Tuning a minibinder against a DUF6455 protein

The target was a DUF6455 domain-containing protein from Paracoccaceae, possibly just one domain of it.

Target sequence: MIGYVEAPMAWGLTRGMARVLDVNLTDAVVDGWMSREELAELVDRCQACDRAGDCVPWLGKTARAEALPAFCKNKSALEALRAV

The starting binder had 94 residues: SKKYIVAGVISGILNKADDNREEGEKIVESFVKALKKLGLEKIASEAKAQFDAFLNGENAEFDLDDVSEEEAEKVAKVMPKKDPFFQELDKALS

Predicted starting complex, target first:
Amino acid sequence: MIGYVEAPMAWGLTRGMARVLDVNLTDAVVDGWMSREELAELVDRCQACDRAGDCVPWLGKTARAEALPAFCKNKSALEALRAV
Amino acid sequence: SKKYIVAGVISGILNKADDNREEGEKIVESFVKALKKLGLEKIASEAKAQFDAFLNGENAEFDLDDVSEEEAEKVAKVMPKKDPFFQELDKALS
């Protein structure tokens, strides 16, 4: 799995999207809701994503939301981890 | 756009506060003070407002439609660069 030092932007944006949904990715892995491989897939999608120009402005103006924007390739996976 | 860097810095600071509230508070305080010294009062106020909204679990109105290239460069100079995330934002300005 590519680490934070190798892909700080991908990790930071993935973490930002989880933060806005009030999802703790570490807790999701520790509690068994998500494998480490599934976490790596979130970061890999963000690393390969060319929508940072839409993602970054949205994250800068959004502290909390119940849904992620449609452009986010991690929308379905992250929203599935939300507490209801 | 040049507001990209400001939004990115705000998001990065919120990530740090989400990990460690005390660390996030220190970073915001230092960042806001540095921006004010550079005459960037509007950007400083926006960063503070977004941070306060995060702490309260609320959204704040985001009103930074115009950020000049000079302003973006000043923000890049005072953002916390020890964390590689901010170093990547700096590269995006080049």

The site on the target comprised a helical stretch from Tyr4 to Arg19, the loop residues Val23 and Asn24, and a second helical patch from Gly53 to Lys61 that ran into a loop ending at Glu66. All structures and effects on binding came from computer prediction, and none was measured. Every change was made to the binder, and each candidate was compared with the best design up to that point, called the reference.

1. The first candidate was Gln50Asp/Asn59Arg/Phe62Arg. Gln50 had grazed the target's Gly60 to Thr62, Asn59 had hydrogen-bonded to its backbone at Ala63 and Arg64, and Phe62 had rested on its Gly60 and Lys61. Put simply, the trio was predicted to make the binder stick less tightly, and it was dropped. None of the new side chains kept a steady contact. The arginines may have been unwelcome near the target's positive Lys61 and Arg64.

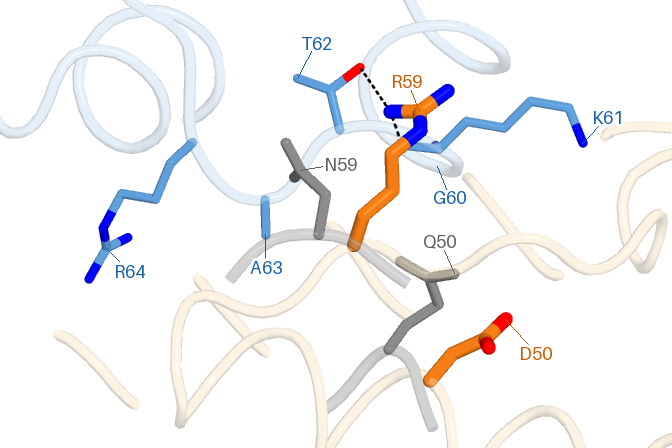
Asn59Arg and Gln50Asp beside target residues Gly60 to Arg64, with old side chains gray, new ones orange and the target's residues blue. Dashes in these pictures mark polar contacts in a single prediction; the text counts only contacts that most of the models share.

2. Next came Ser11Asn/Gln50His/Asp90Ala. Ser11 had hydrogen-bonded to the target's Arg19 and touched its Leu59, Gln50 had made only glancing contact, and Asp90 had no steady partner. Predicted binding was enhanced, and this became the reference. Asn11 kept the serine's contacts and added a hydrogen bond to the target's Gly12 backbone. His50 lay along the target's Gly60 to Ala63, hydrogen-bonding to the backbone at Gly60, Thr62 and Ala63. Both probably helped by satisfying exposed backbone groups, though neither was tested alone.

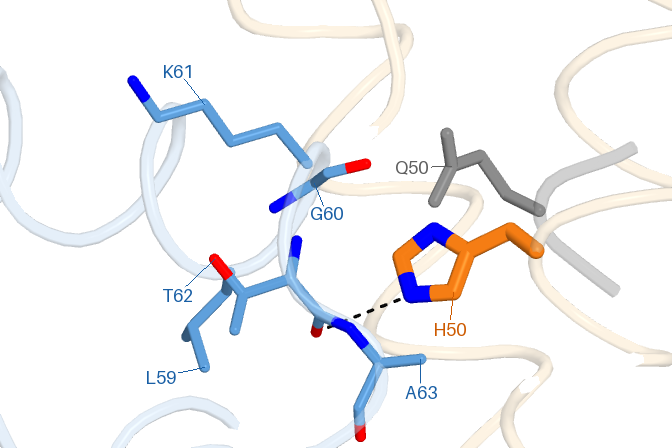
Gln50His beside target residues Leu59 to Ala63.

3. In Ile10Asp/Phe85Ile, the outgoing Ile10 had brushed the target's Gly60, while Phe85 had covered its Met9, Gly12 and Leu13. The modelled bond with the target was far weaker than in the reference, which stayed. No reliable bound structure emerged. Isoleucine may have been too small to replace the ring on that nonpolar patch, or a charge at position 10 may have disturbed the binder's first helix.

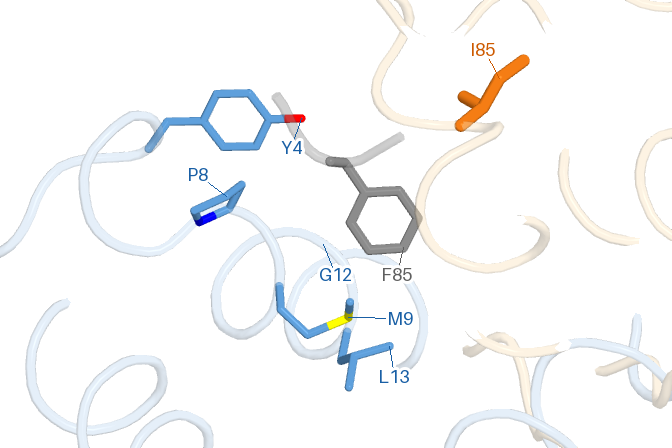
Phe85Ile, laid onto the earlier design's pose, with target residues Tyr4, Pro8, Met9, Gly12 and Leu13.

4. Gly57Asp/Ala60Gly/Pro84Asp replaced two loop residues at the fringe of the target's Lys61 to Arg64, plus a proline that sat against its Tyr4 and Pro8. The result was a loss of predicted affinity, and the changes were discarded. Asp57 formed a salt bridge with the target's Arg64 but also approached its like-charged Asp22. The binder's Gly60 gained a backbone hydrogen bond to Ala63, Asp84 kept the proline's partners, and His50 lost part of its hold. Repulsion and a more flexible backbone may have outweighed the new bonds.

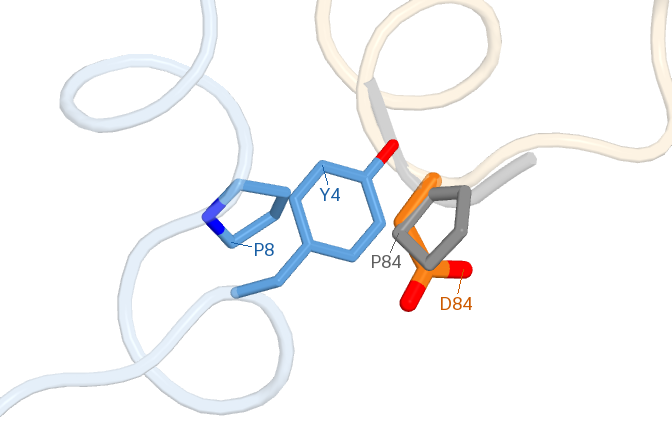
Pro84Asp with the target's Tyr4 and Pro8.

5. Glu58Arg/Phe62Met altered a glutamate that skimmed the target's Ala63 and Arg64, and a phenylalanine that both leaned on its Lys61 and shared a backbone hydrogen bond with it. The predicted association seemed to hold, so the reference stood. Arg58 remained peripheral, and Met62 kept the backbone bond without the packing. The ring at position 62 therefore appeared dispensable.

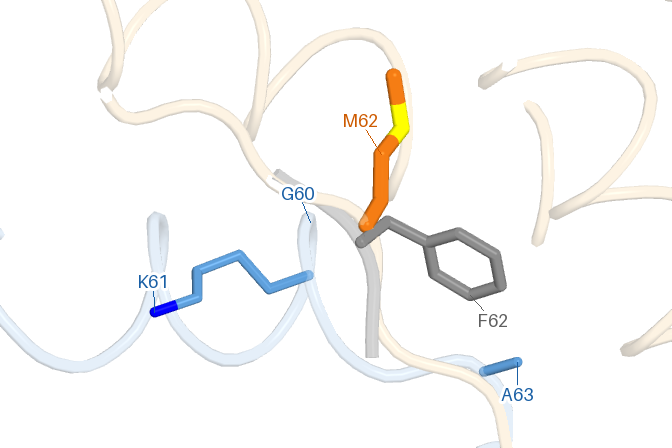
Phe62Met near the target's Gly60, Lys61 and Ala63.

6. The next pair was Asp18Gln/Phe54Tyr. Asp18 had lain against the target's Arg19, while Phe54 had touched its Arg19 and Arg64, with a backbone hydrogen bond to the latter. The pair made the binder stick more tightly in the model and was carried forward. Gln18 hydrogen-bonded to the target's Arg15 and Val23 backbone and contacted its Arg19 and Asn24, and the binder's Asp19 gained a hydrogen bond to Asn24. Tyr54 simply kept the old contacts. Glutamine's longer reach was the likelier explanation, though it was not isolated.

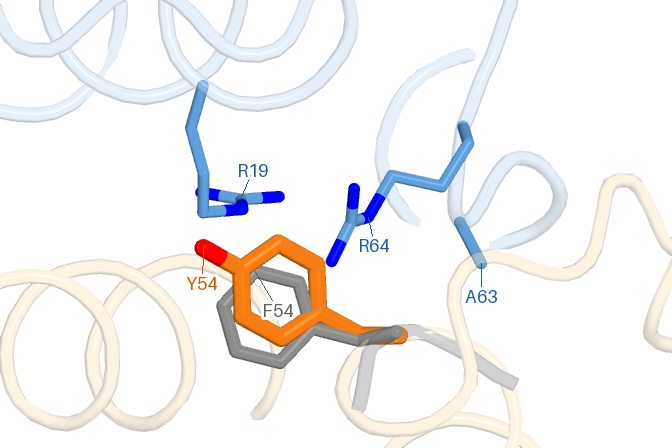
Phe54Tyr with the target's Arg19, Ala63 and Arg64.

7. Ala7Leu/Asn15Asp/Asp19Glu reworked the first helix. Ala7 had sat on the target's Val56, Asn15 had hydrogen-bonded to its Gly12, Arg15 and Arg19, and Asp19 had paired with its Arg15 and Asn24. Computed binding was greatly diminished, and the reference remained. Leu7 met the target's Pro57, Gly60 and Lys61 instead, Asp15 had only a salt bridge to Arg15, and Glu19 merely grazed Thr26. Even charge-compatible swaps had apparently dismantled a network that depended on exact lengths and hydrogen-bond donors.

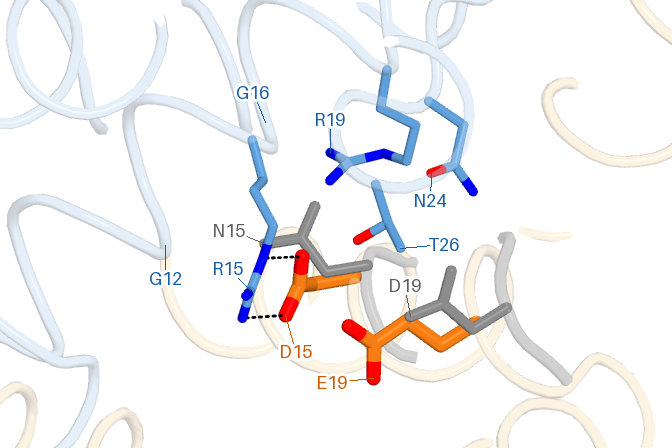
Asn15Asp and Asp19Glu with the target's Gly12, Arg15, Gly16, Arg19, Asn24 and Thr26.

8. Tyr4Asn/Leu89Val shrank two residues: the binder's Tyr4, which had touched the target's Gly53 and Pro57, and Leu89, which had touched its Met9. The predicted bond was about as strong as in the reference, and the pair was not kept. Asn4 settled against the target's Val56 and Pro57, while Val89 hardly reached Met9. Bulk at these edges of the interface seemed to matter little.

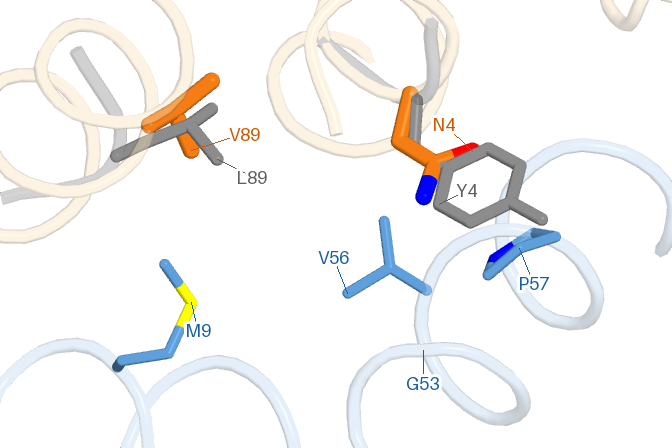
Tyr4Asn and Leu89Val with the target's Met9, Gly53, Val56 and Pro57.

9. Tyr4Asn/Ala60Lys/Leu93Ala combined the same tyrosine swap with changes to Ala60, which had skirted the target's Lys61 to Ala63, and Leu93, which had no steady contact. This gave a gain in predicted affinity and a new reference. Asn4 touched the target's Pro57, Ala93 made no steady contact, and both the Lys60 backbone and His50 hydrogen-bonded to the target's Ala63 backbone. The binder's loop may have been better seated, but these small differences did not clearly explain the gain.

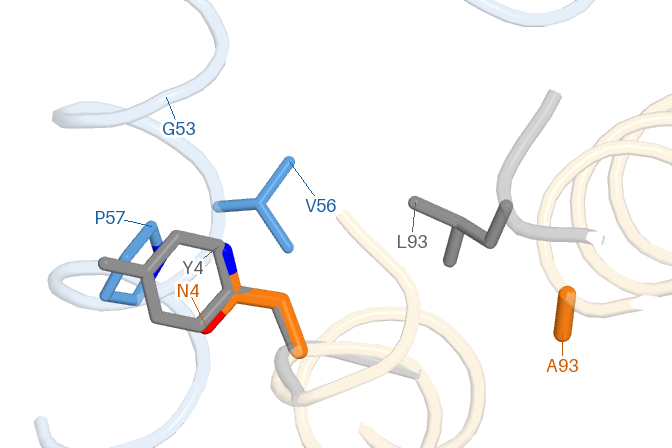
Tyr4Asn and Leu93Ala, with the target's Gly53, Val56 and Pro57 drawn.

10. Glu58Asp/Phe62Glu/Asp83Val changed the peripheral Glu58, the Phe62 beside the target's Lys61, and Asp83, which had hydrogen-bonded to the target's Tyr4. The modelled association seemed to deteriorate sharply, and the candidate was set aside. Asp58 stayed peripheral and Glu62 kept the backbone bond, but Val83 lost the target's Tyr4, as did neighbouring Pro84. His50 also lost its hydrogen bonds to the target's Thr62 and Ala63. Valine's inability to bond with the tyrosine was a plausible cause, as was the new charge at position 62.

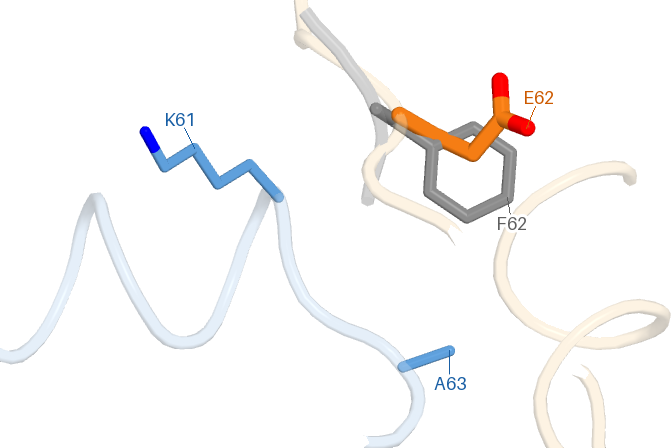
Phe62Glu with the target's Lys61 and Ala63.

11. Glu58Asn/Glu88Ala removed two acids, one at the margin of the target's Ala63 and Arg64 and one lying on its Pro8 and Met9. The binder was predicted to stick much as before, leaving the reference in place. Asn58 stayed marginal, and Ala88 still touched Met9. Neither charge appeared necessary.

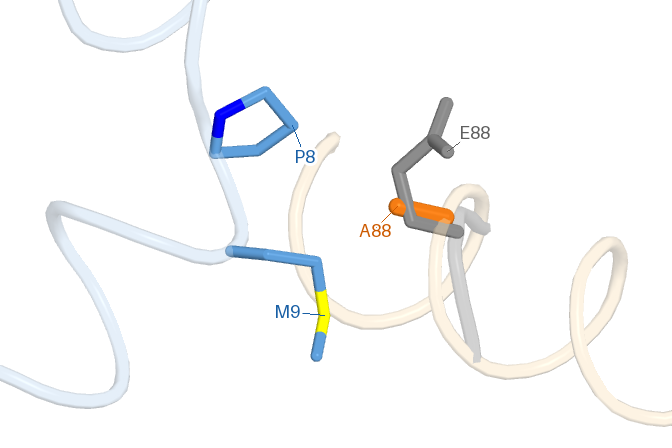
Glu88Ala with the target's Pro8 and Met9.

12. Asn4Trp/Asn11Tyr/Gln18Tyr exchanged three amides for aromatics. Asn4 had touched the target's Pro57, Asn11 had hydrogen-bonded to its Gly12 and Arg19, and Gln18 to its Arg15 and Val23. Predicted binding fell steeply, and the changes were rejected. Trp4 touched the target's Val56 and Pro57. Tyr11 kept the Gly12 bond and added packing but lost Arg19, while Tyr18 only leaned on Arg19. The binder's Asn15 and Asp19 lost contacts too, suggesting that the rings had crowded the polar network.

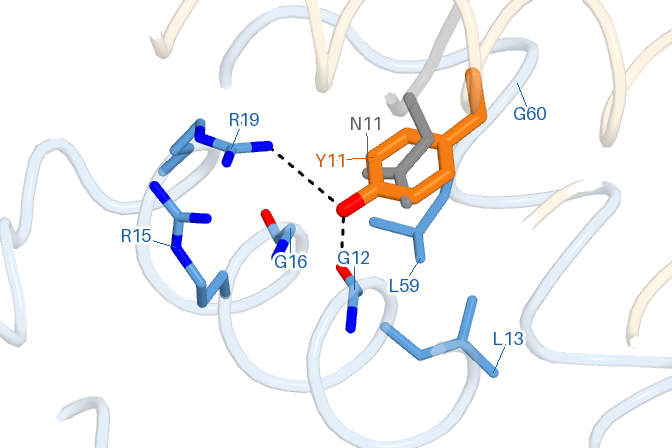
Asn11Tyr among the target's Gly12, Leu13, Arg15, Gly16, Arg19, Leu59 and Gly60.

13. Asn4Asp/Leu35Ala/His50Gln involved the asparagine on the target's Pro57, a leucine with no steady target contact, and the histidine along the target's Gly60 to Ala63. The computed bond was weaker than in the reference, which was retained. Asp4 touched the target's Val56 and Pro57, Ala35 stayed out of contact, and Gln50 kept only a hydrogen bond to its Gly60 backbone. This fitted a role for the histidine, although trimming Leu35 could also have loosened the binder's fold.

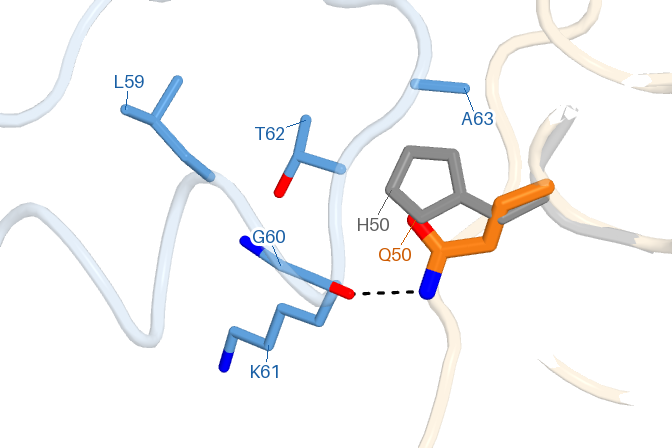
His50Gln beside target residues Leu59 to Ala63.

14. In Lys60Ala/Glu88Trp, the lysine had shared a backbone hydrogen bond with the target's Ala63, and the glutamate had rested on its Pro8 and Met9. Predicted affinity came out at parity, so nothing was carried forward. Ala60 lost the bond, while Trp88 kept both partners. Unless the two changes offset each other, the lysine alone was unlikely to account for the gain in candidate 9.

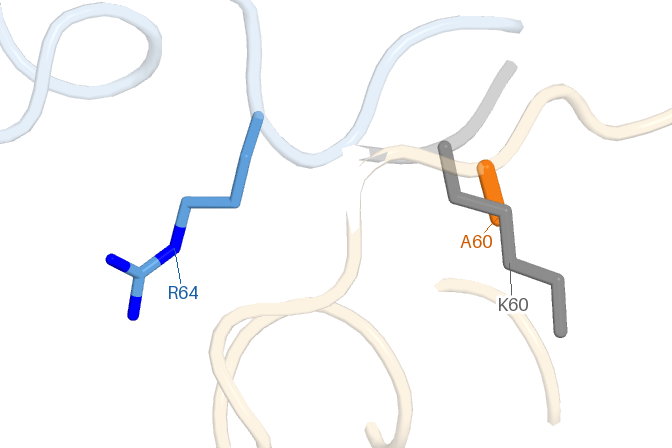
Lys60Ala with the target's Arg64.

15. Ala7Val/Leu14Arg/Lys60Arg altered residues that had contacted the target's Val56, Arg19 and Ala63, respectively. The predicted association deteriorated badly, and the reference stood. The model could not place the binder with confidence. Arg14 might have been repelled by the target's Arg19, and valine might have been too bulky at position 7, as leucine may have been earlier.

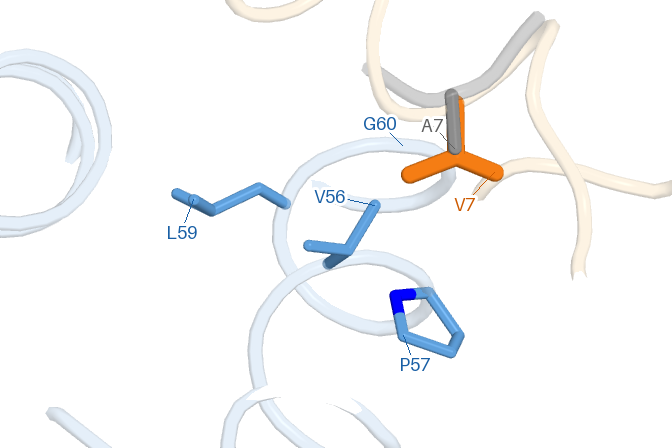
Ala7Val, laid onto the earlier design's pose, with the target's Val56, Pro57, Leu59 and Gly60.

16. Gln18Leu/Tyr54Arg/Pro84Phe replaced the glutamine bonded to the target's Arg15 and Val23, the tyrosine against its Arg19 and Arg64, and the proline on its Tyr4 and Pro8. Put simply, the binder was predicted to stick far less tightly, and the changes were dropped. With no trustworthy complex to inspect, the causes were uncertain. Leucine could not make the glutamine's side-chain hydrogen bonds, and Arg54 would have faced two positive charges.

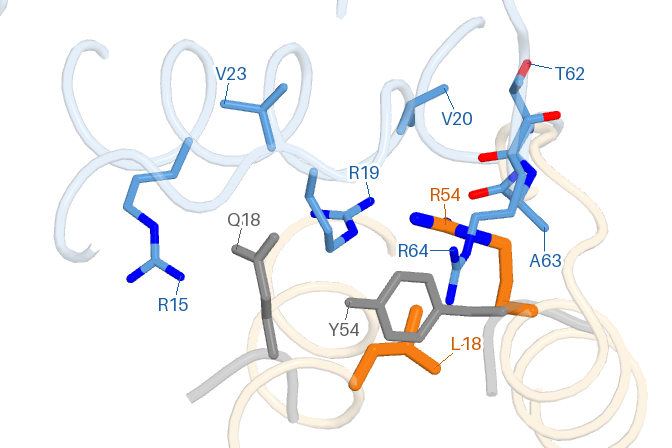
Gln18Leu and Tyr54Arg, laid onto the earlier design's pose, with the target's Arg15, Arg19, Val20, Val23, Thr62, Ala63 and Arg64.

The best design overall was candidate 9, carrying Tyr4Asn/Ser11Asn/Asp18Gln/Gln50His/Phe54Tyr/Ala60Lys/Asp90Ala/Leu93Ala. It was predicted to bind far better than the starting design, with a confidently modelled interface.

Final sequence: SKKNIVAGVINGILNKAQDNREEGEKIVESFVKALKKLGLEKIASEAKAHFDAYLNGENKEFDLDDVSEEEAEKVAKVMPKKDPFFQELAKAAS

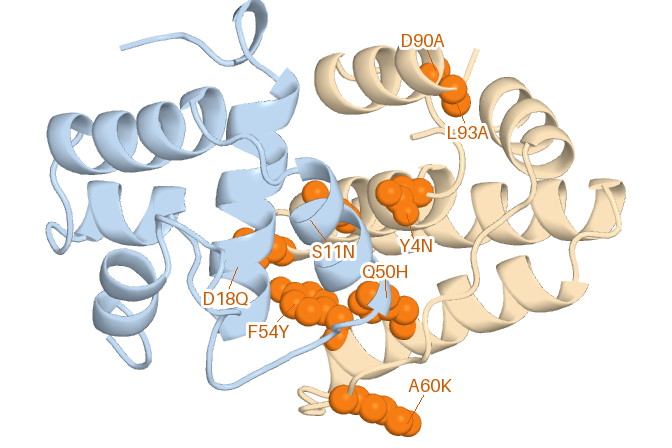
The whole final complex, with the target pale blue, the binder pale orange and side chains that differ from the start as orange spheres.

Because changes always came in groups, the lessons for single positions remained inferences. The predictions favored a precisely fitted polar face on the binder's first helix: Asn11, Asn15, Gln18 and Asp19, bonding to the target's Arg15, Arg19, Asn24 and nearby backbone. Along the target's Gly60 to Arg64, they favored histidine at binder position 50 and backbone hydrogen bonds from the loop around position 62, with an aromatic ring at 54 against Arg19 and Arg64. At the target's Tyr4, Pro8 and Met9, they favored keeping Asp83, Pro84 and Phe85. Binder positions 4, 58, 60 and 88 looked more forgiving.

The predictions argued against enlarging the binder's Ala7, putting aromatics at 11 and 18, and placing arginine at 14, 54, 59 or 62, close to the target's own positive residues. Adding acids was no shortcut either: the modelled gains came with neutral polar side chains that could reach the target's backbone.